# Antibody Fv variants against major tail protein V

The starting design was an antibody Fv, with a heavy chain (HC) and a light chain (LC), seated against strands and an adjoining loop of major tail protein V from Gammaproteobacteria.

Target: MFRGWVSSIGKAVTAKEVITRTVKVTNVGRPSMAEDRSTVTAATGMTVTPASASVVKGQSTTLTVAFQPEGVTDKSFRAVSSDKTKATVSVSGMTITVNGVAAGKVNIPVVSGNGEFAAVAEITVTAS

Starting design: VH: QVQLQESGPGLVKPSETLSLTCTVSGFSDGLDFYHWVRQAPGKGLEWLGVIFTFGMEMYNTPFTSRLTISVDTSKNQFSLKLSSVTAADTAVYYCARRDNRSSYHWGQGTLVTVSS VL: EIVLTQSPDFQSVTPKEKVTITCRASQSDSSGVHWYQQKPDQSPKLLIKHTSTLLSGIPSRFSGSGSGTDFTLTINSLEAEDAATYYCQQPHISSRTFGQGTKLEIK

A model of the two together, with the target as the first chain:
Amino acid sequence: MFRGWVSSIGKAVTAKEVITRTVKVTNVGRPSMAEDRSTVTAATGMTVTPASASVVKGQSTTLTVAFQPEGVTDKSFRAVSSDKTKATVSVSGMTITVNGVAAGKVNIPVVSGNGEFAAVAEITVTAS
Amino acid sequence: QVQLQESGPGLVKPSETLSLTCTVSGFSDGLDFYHWVRQAPGKGLEWLGVIFTFGMEMYNTPFTSRLTISVDTSKNQFSLKLSSVTAADTAVYYCARRDNRSSYHWGQGTLVTVSS
Amino acid sequence: EIVLTQSPDFQSVTPKEKVTITCRASQSDSSGVHWYQQKPDQSPKLLIKHTSTLLSGIPSRFSGSGSGTDFTLTINSLEAEDAATYYCQQPHISSRTFGQGTKLEIK
Repeated sequence: MFRGWVSSIGKAVTAKEVITRTVKVTNVGRPSMAEDRSTVTAATGMTVTPASASVVKGQSTTLTVAFQPEGVTDKSFRAVSSDKTKATVSVSGMTITVNGVAAGKVNIPVVSGNGEFAAVAEITVTAS
Repeated sequence: QVQLQESGPGLVKPSETLSLTCTVSGFSDGLDFYHWVRQAPGKGLEWLGVIFTFGMEMYNTPFTSRLTISVDTSKNQFSLKLSSVTAADTAVYYCARRDNRSSYHWGQGTLVTVSS
Repeated sequence: EIVLTQSPDFQSVTPKEKVTITCRASQSDSSGVHWYQQKPDQSPKLLIKHTSTLLSGIPSRFSGSGSGTDFTLTINSLEAEDAATYYCQQPHISSRTFGQGTKLEIK
């Protein structure tokens, strides 16, 4: 595991220097509700909360992914467990469910669909 | 100042595994993306795949069955293995690093020839 | 898979002229494109990210524009050192394809 590059807390990587989705404004003389749905708001960051958590073996806990600013159009992301023998993950909406498998520590890296933002949560699985 | 250097055999026989290593000099202090890109002689650039610092990999679709990218953080290295190579895999292979500030650093490239 | 098609494939140009290179995506995507320069026997160099954001150290004669499926790289007053091959790239993590390239040569 790296030293000095990542704190033991899965803090969000600052990514304001890159915006990967172009905001489009569609205004064609229709009801504003339809045109407003096509407006794209680009993300400037992504966070995973909490940055660390514990889960008992055989139980689950959740992590929440959020994009900044509120109202971002593309909220796609990928998440994996760094050690599936310790914990597994599944994704539904903006929620990552972490299932404890065996005692130990494991990282849950999360990367935005555009590849511009990354965050990591640390999970401690306890025996009981 | 980050530098990347590709290393590995310049000649690989058909059906064997092409194996390359990229050594990154300078400490990586962020959440980084490490890419492999290749360029057949006289042709354009082809993205092969990427690995994130913690081991999350994404591969270009044609390569998903043959390509493995890995990282060894203790050695500041990441690597590429491409199995079952043919003459079509002859190319200059580049490694590249994108940090979380969108700074891109490229190796100088290494030619790998697939020939019997 | 998104296919990026550049035009032209090749252009012979005179210094000081304005040069326009286009990139068309097979599907609309809000990620835009990156633009790279590759000089002979060199690694690629990123010029412009996300359609129009010029990277630090890149001359202001380079600019990018476009939206939807159509993107353009412009060199306003070509210098001899700009002879190179230019690539657009889809920057999305799930699809990072390159266009086939546009080679610029000096007349």

Numbering is sequential along each chain, and residues without an HC or LC label are the target's. HC L31, F33, F52, F54 and M56 covered a largely hydrophobic strand surface including V80, P109, V111, A118 and V120. At the G113–E116 loop, HC R98 formed a salt bridge with E116, while LC H92 and I93 hydrogen-bonded to the G113 backbone. All structures and outcomes here are computed predictions, untested by experiment.

## 1. LC H92Q/R96N

This mutant ranked worse than the starting design, the first incumbent. LC H92 had hydrogen-bonded to the G113 backbone, and LC R96 had grazed N114 and G115. The mutant could not be placed reliably, so a looser hold on this loop is only an inference.

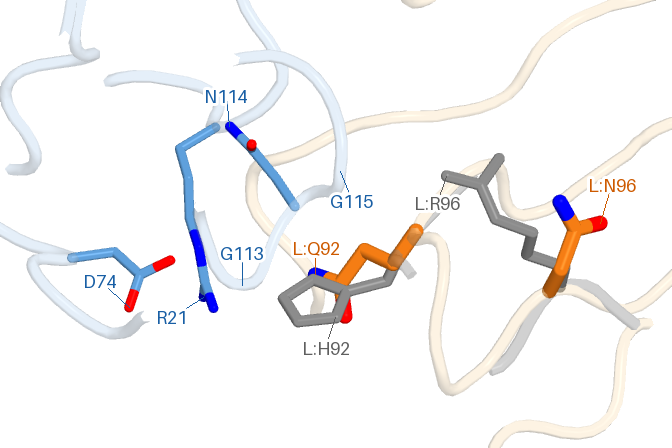
LC H92Q/R96N is overlaid on the earlier pose near G113, N114 and G115, with old side chains gray, new ones orange and target residues blue. These views use one predicted model apiece and draw its polar contacts as dashes; the text goes by what most predictions agree on, which may be fewer bonds.

## 2. HC F54T and LC H92Y

Predicted binding was reduced. HC F54 had rested on N107, P109 and V120, and LC H92 on G113. No dependable pose emerged. Threonine may be too small to cover that strand surface, although the bulkier tyrosine at the loop could also be responsible.

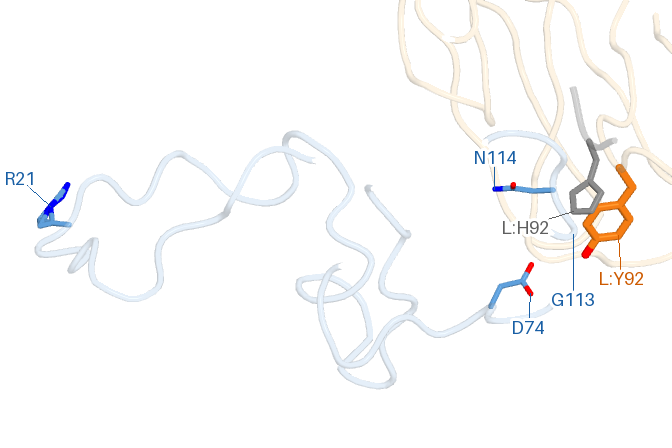
LC H92Y is shown with R21, D74, G113 and N114.

## 3. HC T53F/M56S

This pair was predicted to be deleterious. HC T53 had no steady contact, whereas HC M56 had stretched across R78, A79, V80, P109 and V111. A short, polar serine probably cannot fill that space, but the mutant's placement was uncertain and the added phenylalanine may have contributed.

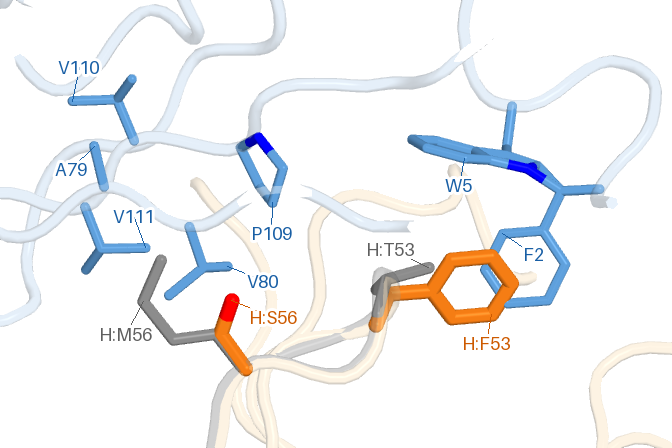
HC T53F/M56S is overlaid on the earlier pose with V80, P109 and V111.

## 4. HC F52R and LC R96E

Predicted binding was much weaker. HC F52 had lain against P109, V111 and A118, and LC R96 beside the loop. With no reliable pose, two explanations remain plausible: arginine put a charge on a nonpolar surface, or glutamate was repelled by E116.

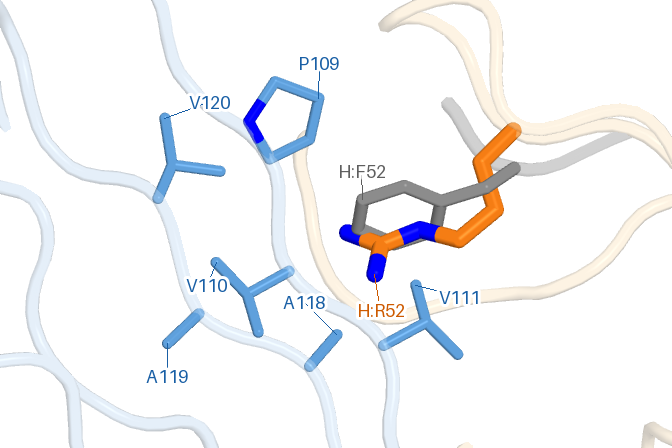
HC F52R is overlaid on the earlier pose near P109, V111 and A118.

## 5. HC L31R/F33N

The mutant ranked far worse. HC L31 had touched A118 and A119, and HC F33 had covered V111 and A118. Making both positions polar may have removed too much hydrophobic packing, though the new contacts could not be established.

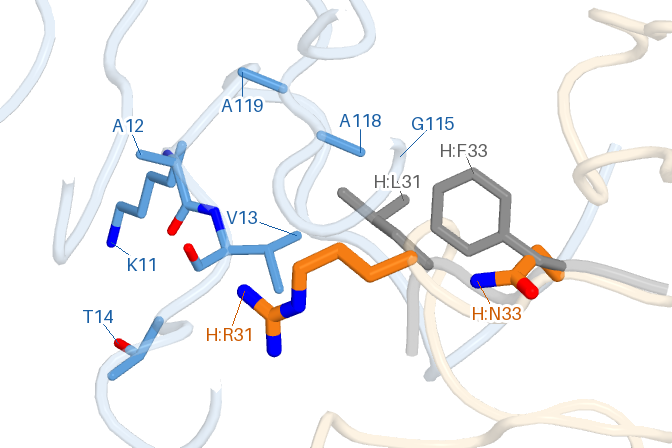
HC L31R/F33N is overlaid on the earlier pose with G115, A118 and A119.

## 6. HC D29G/L31I

Predicted binding was essentially unchanged. HC position 29 made no steady contact either way, and isoleucine kept the packing of HC L31 on A118 and A119, as suits a conservative replacement. The pose shifted, and HC R98 lost its hydrogen bond to the G115 backbone without evident cost.

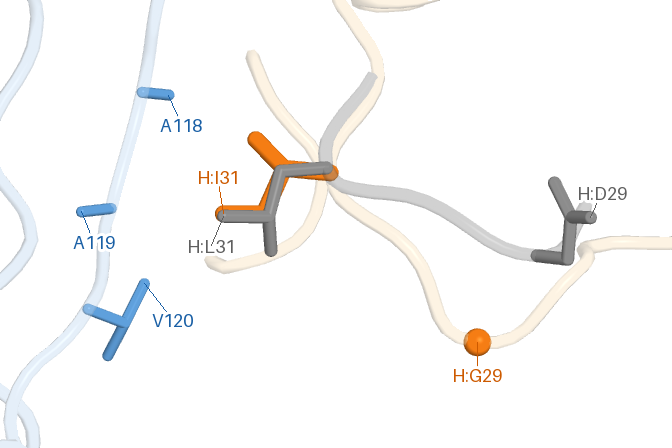
HC D29G/L31I is shown in the new pose with A118, A119 and V120.

## 7. HC F33Y

This replacement was predicted to be neutral. Phenylalanine had packed against V111 and A118; in a different pose, tyrosine instead hydrogen-bonded to the G115 backbone. The polar contact may have offset the lost packing.

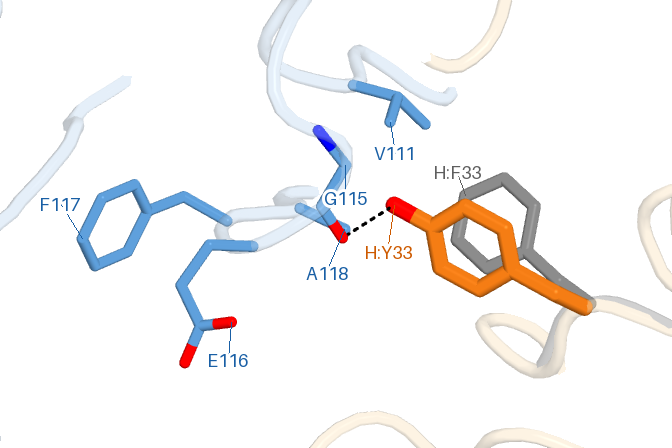
HC F33Y is shown in the new pose with V111, G115 and A118.

## 8. LC K49R/H50S

The mutant ranked about level with the starting design, which remained the incumbent. LC framework position 49 had no steady contact before or after. LC H50 had leaned on E116, whereas serine, in a different pose, only brushed K16 and E17. The contacts do not explain why this was tolerated.

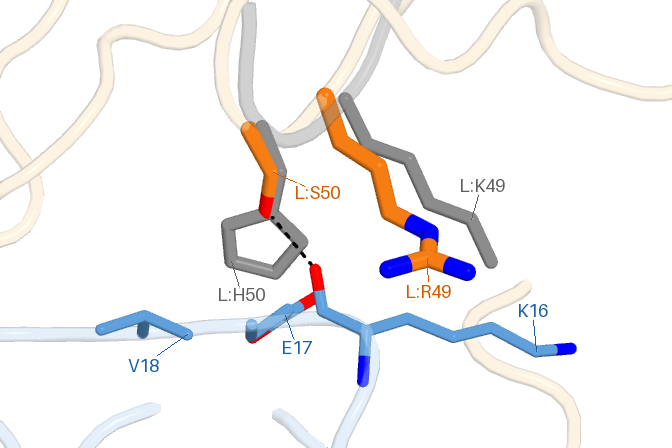
LC K49R/H50S is shown in the new pose with K16, E17 and V18.

## 9. HC S102F

Predicted binding was greatly improved, and this mutant became the incumbent. Serine had scarcely reached E116, while phenylalanine packed against it, probably filling space beside the loop. As the pose shifted, LC S31 gained a hydrogen bond to N114, LC H50 met F117 and LC P91 met E116. These gains apparently outweighed the lost contacts of HC M56 with A79, HC R98 with G115 and LC H92 with G113.

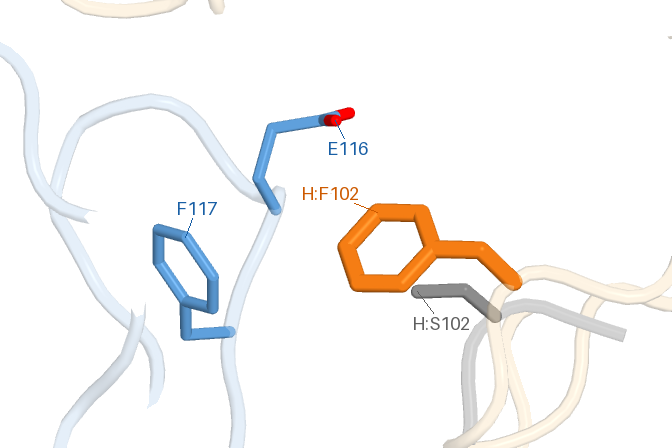
HC S102F is shown in the new pose with E116 and F117.

## 10. LC P91K

The replacement was predicted to be neutral and was not kept. Lysine preserved proline's packing on E116 and added a salt bridge to it. In the shifted pose, HC M58 reached N114 and HC F52 left P109. The cost of desolvating and ordering a lysine may have cancelled the benefit of the charge pair.

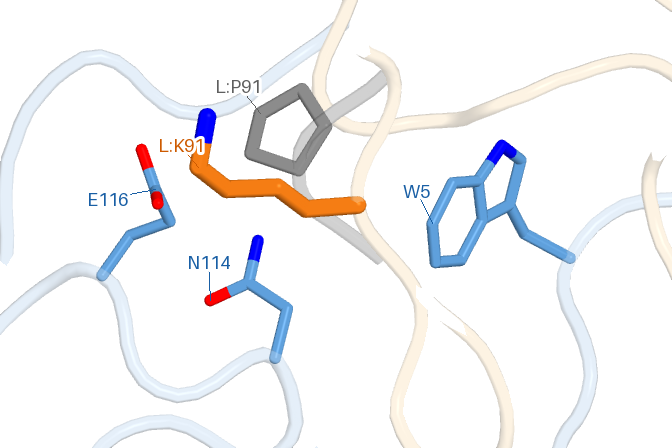
LC P91K is shown in the new pose with W5, N114 and E116.

## 11. HC L31R/F54Y

This mutant was expected to be a stronger binder, and both replacements joined HC S102F in the incumbent. HC Y54 kept the ring's packing on P109 and V120, extended it to S82 and N107, and hydrogen-bonded to N107. HC R31 touched V120, where leucine had also touched A119. A shift in pose added hydrogen bonds from the HC M56 backbone to R78 and from HC R98 to the G115 backbone.

Tyrosine plausibly suits a hydrophobic patch with a polar rim, but neither replacement was tested alone. The tolerance of HC R31 here suggests that HC F33N was the greater problem in mutant 5.

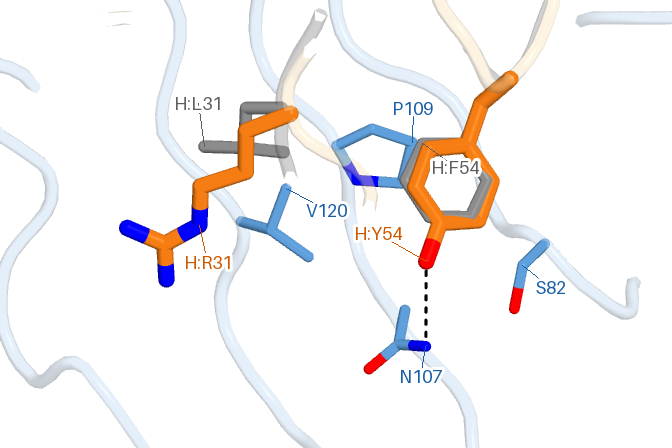
HC L31R/F54Y is shown in the new pose with S82, N107, P109 and V120.

## 12. HC M56D and LC R96H

Predicted binding was sharply reduced. Aspartate formed a salt bridge with R78 but gave up methionine's packing on R78, V80, P109 and V111. The pose shifted, and backbone hydrogen bonds from HC positions 56 and 57 to R78 disappeared. LC R96 had been bonding to the N114 and G115 backbones and pairing with E116; histidine kept only the N114 bond. Losses at either site could account for the outcome.

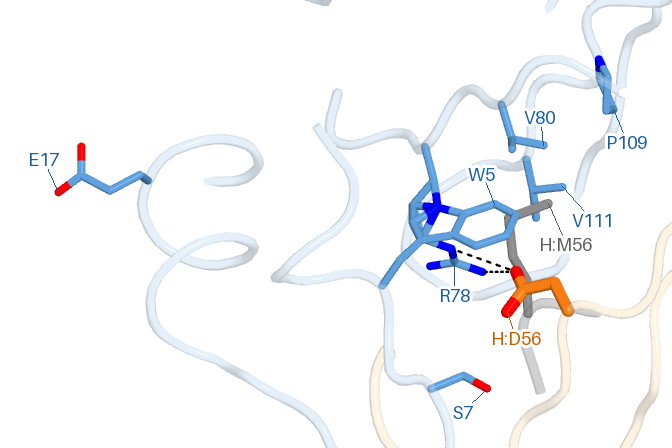
HC M56D is shown with R78, V80, P109 and V111.

## 13. HC R98K and LC S30D

This mutant ranked far worse than the incumbent. HC R98 had packed on E116 and hydrogen-bonded to the G115 and E116 backbones. Lysine kept only the E116 bond, perhaps because it lacks arginine's broad array of donors. LC position 30 moved from D74 to T73, possibly through repulsion between aspartates. The pose also shifted, with loss of the HC M56 and E57 backbone bonds to R78. Neither replacement can be blamed alone.

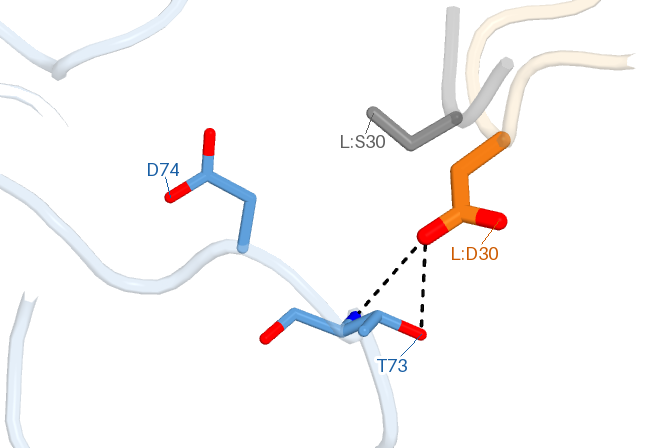
LC S30D is shown in the new pose with T73 and D74.

## 14. HC F52I/E57P

The pair was predicted to be beneficial and was carried forward. HC F52 had covered P109, V111, A118 and V120, while isoleucine touched only V111. Proline lost the HC E57 backbone bond to R78. In the shifted pose, HC M56 regained A79 and LC H34 packed on E116, although HC R31 left V120 and HC R98 lost its G115 bond. The local losses do not explain the improvement; a smaller side chain and stiffer loop may have let the Fv settle better.

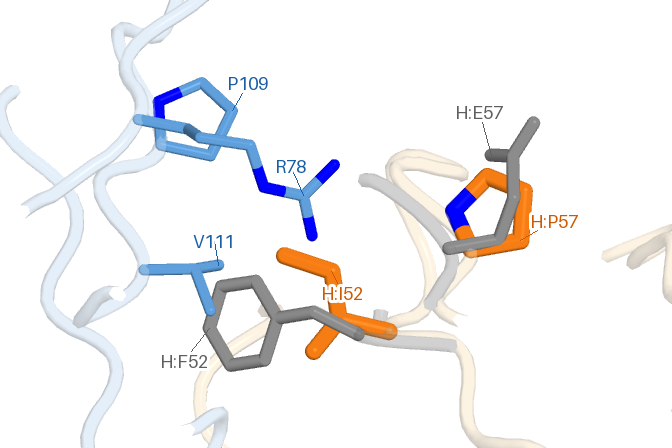
HC F52I/E57P is shown in the new pose with R78, P109 and V111.

## The final design and what the target wants

The best design carried HC L31R/F52I/F54Y/E57P/S102F with an unchanged LC. It ranked far better than the start, and its interface was predicted with confidence.

Final design: VH: QVQLQESGPGLVKPSETLSLTCTVSGFSDGRDFYHWVRQAPGKGLEWLGVIITYGMPMYNTPFTSRLTISVDTSKNQFSLKLSSVTAADTAVYYCARRDNRFSYHWGQGTLVTVSS VL: EIVLTQSPDFQSVTPKEKVTITCRASQSDSSGVHWYQQKPDQSPKLLIKHTSTLLSGIPSRFSGSGSGTDFTLTINSLEAEDAATYYCQQPHISSRTFGQGTKLEIK

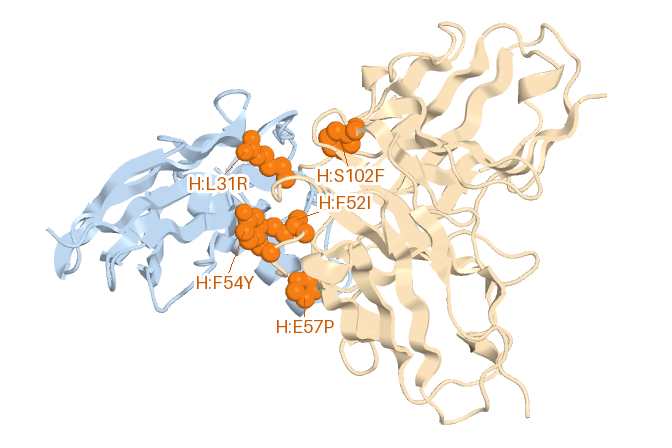
The final complex is shown with the target pale blue, the binder pale orange and side chains that differ from the start as orange spheres.

On the strands, the predictions favor hydrophobic cover: an aromatic ring at HC 33, a nonpolar residue such as isoleucine at HC 52, and a long methionine at HC 56. At HC 54 they favor tyrosine, which can both pack and hydrogen-bond to N107.

At the G113–E116 loop, they favor phenylalanine at HC 102 against E116 and F117, the only gain traced to a single replacement. They also favor arginines at HC 98 and LC 96 to engage the loop backbone, the latter also pairing with E116.

The predictions argue against small polar or charged residues at HC 33, 52, 54 and 56, and against replacing either loop-binding arginine, though this evidence comes from paired replacements. An added salt bridge was no guarantee of stronger predicted binding, whether to E116 or to R78.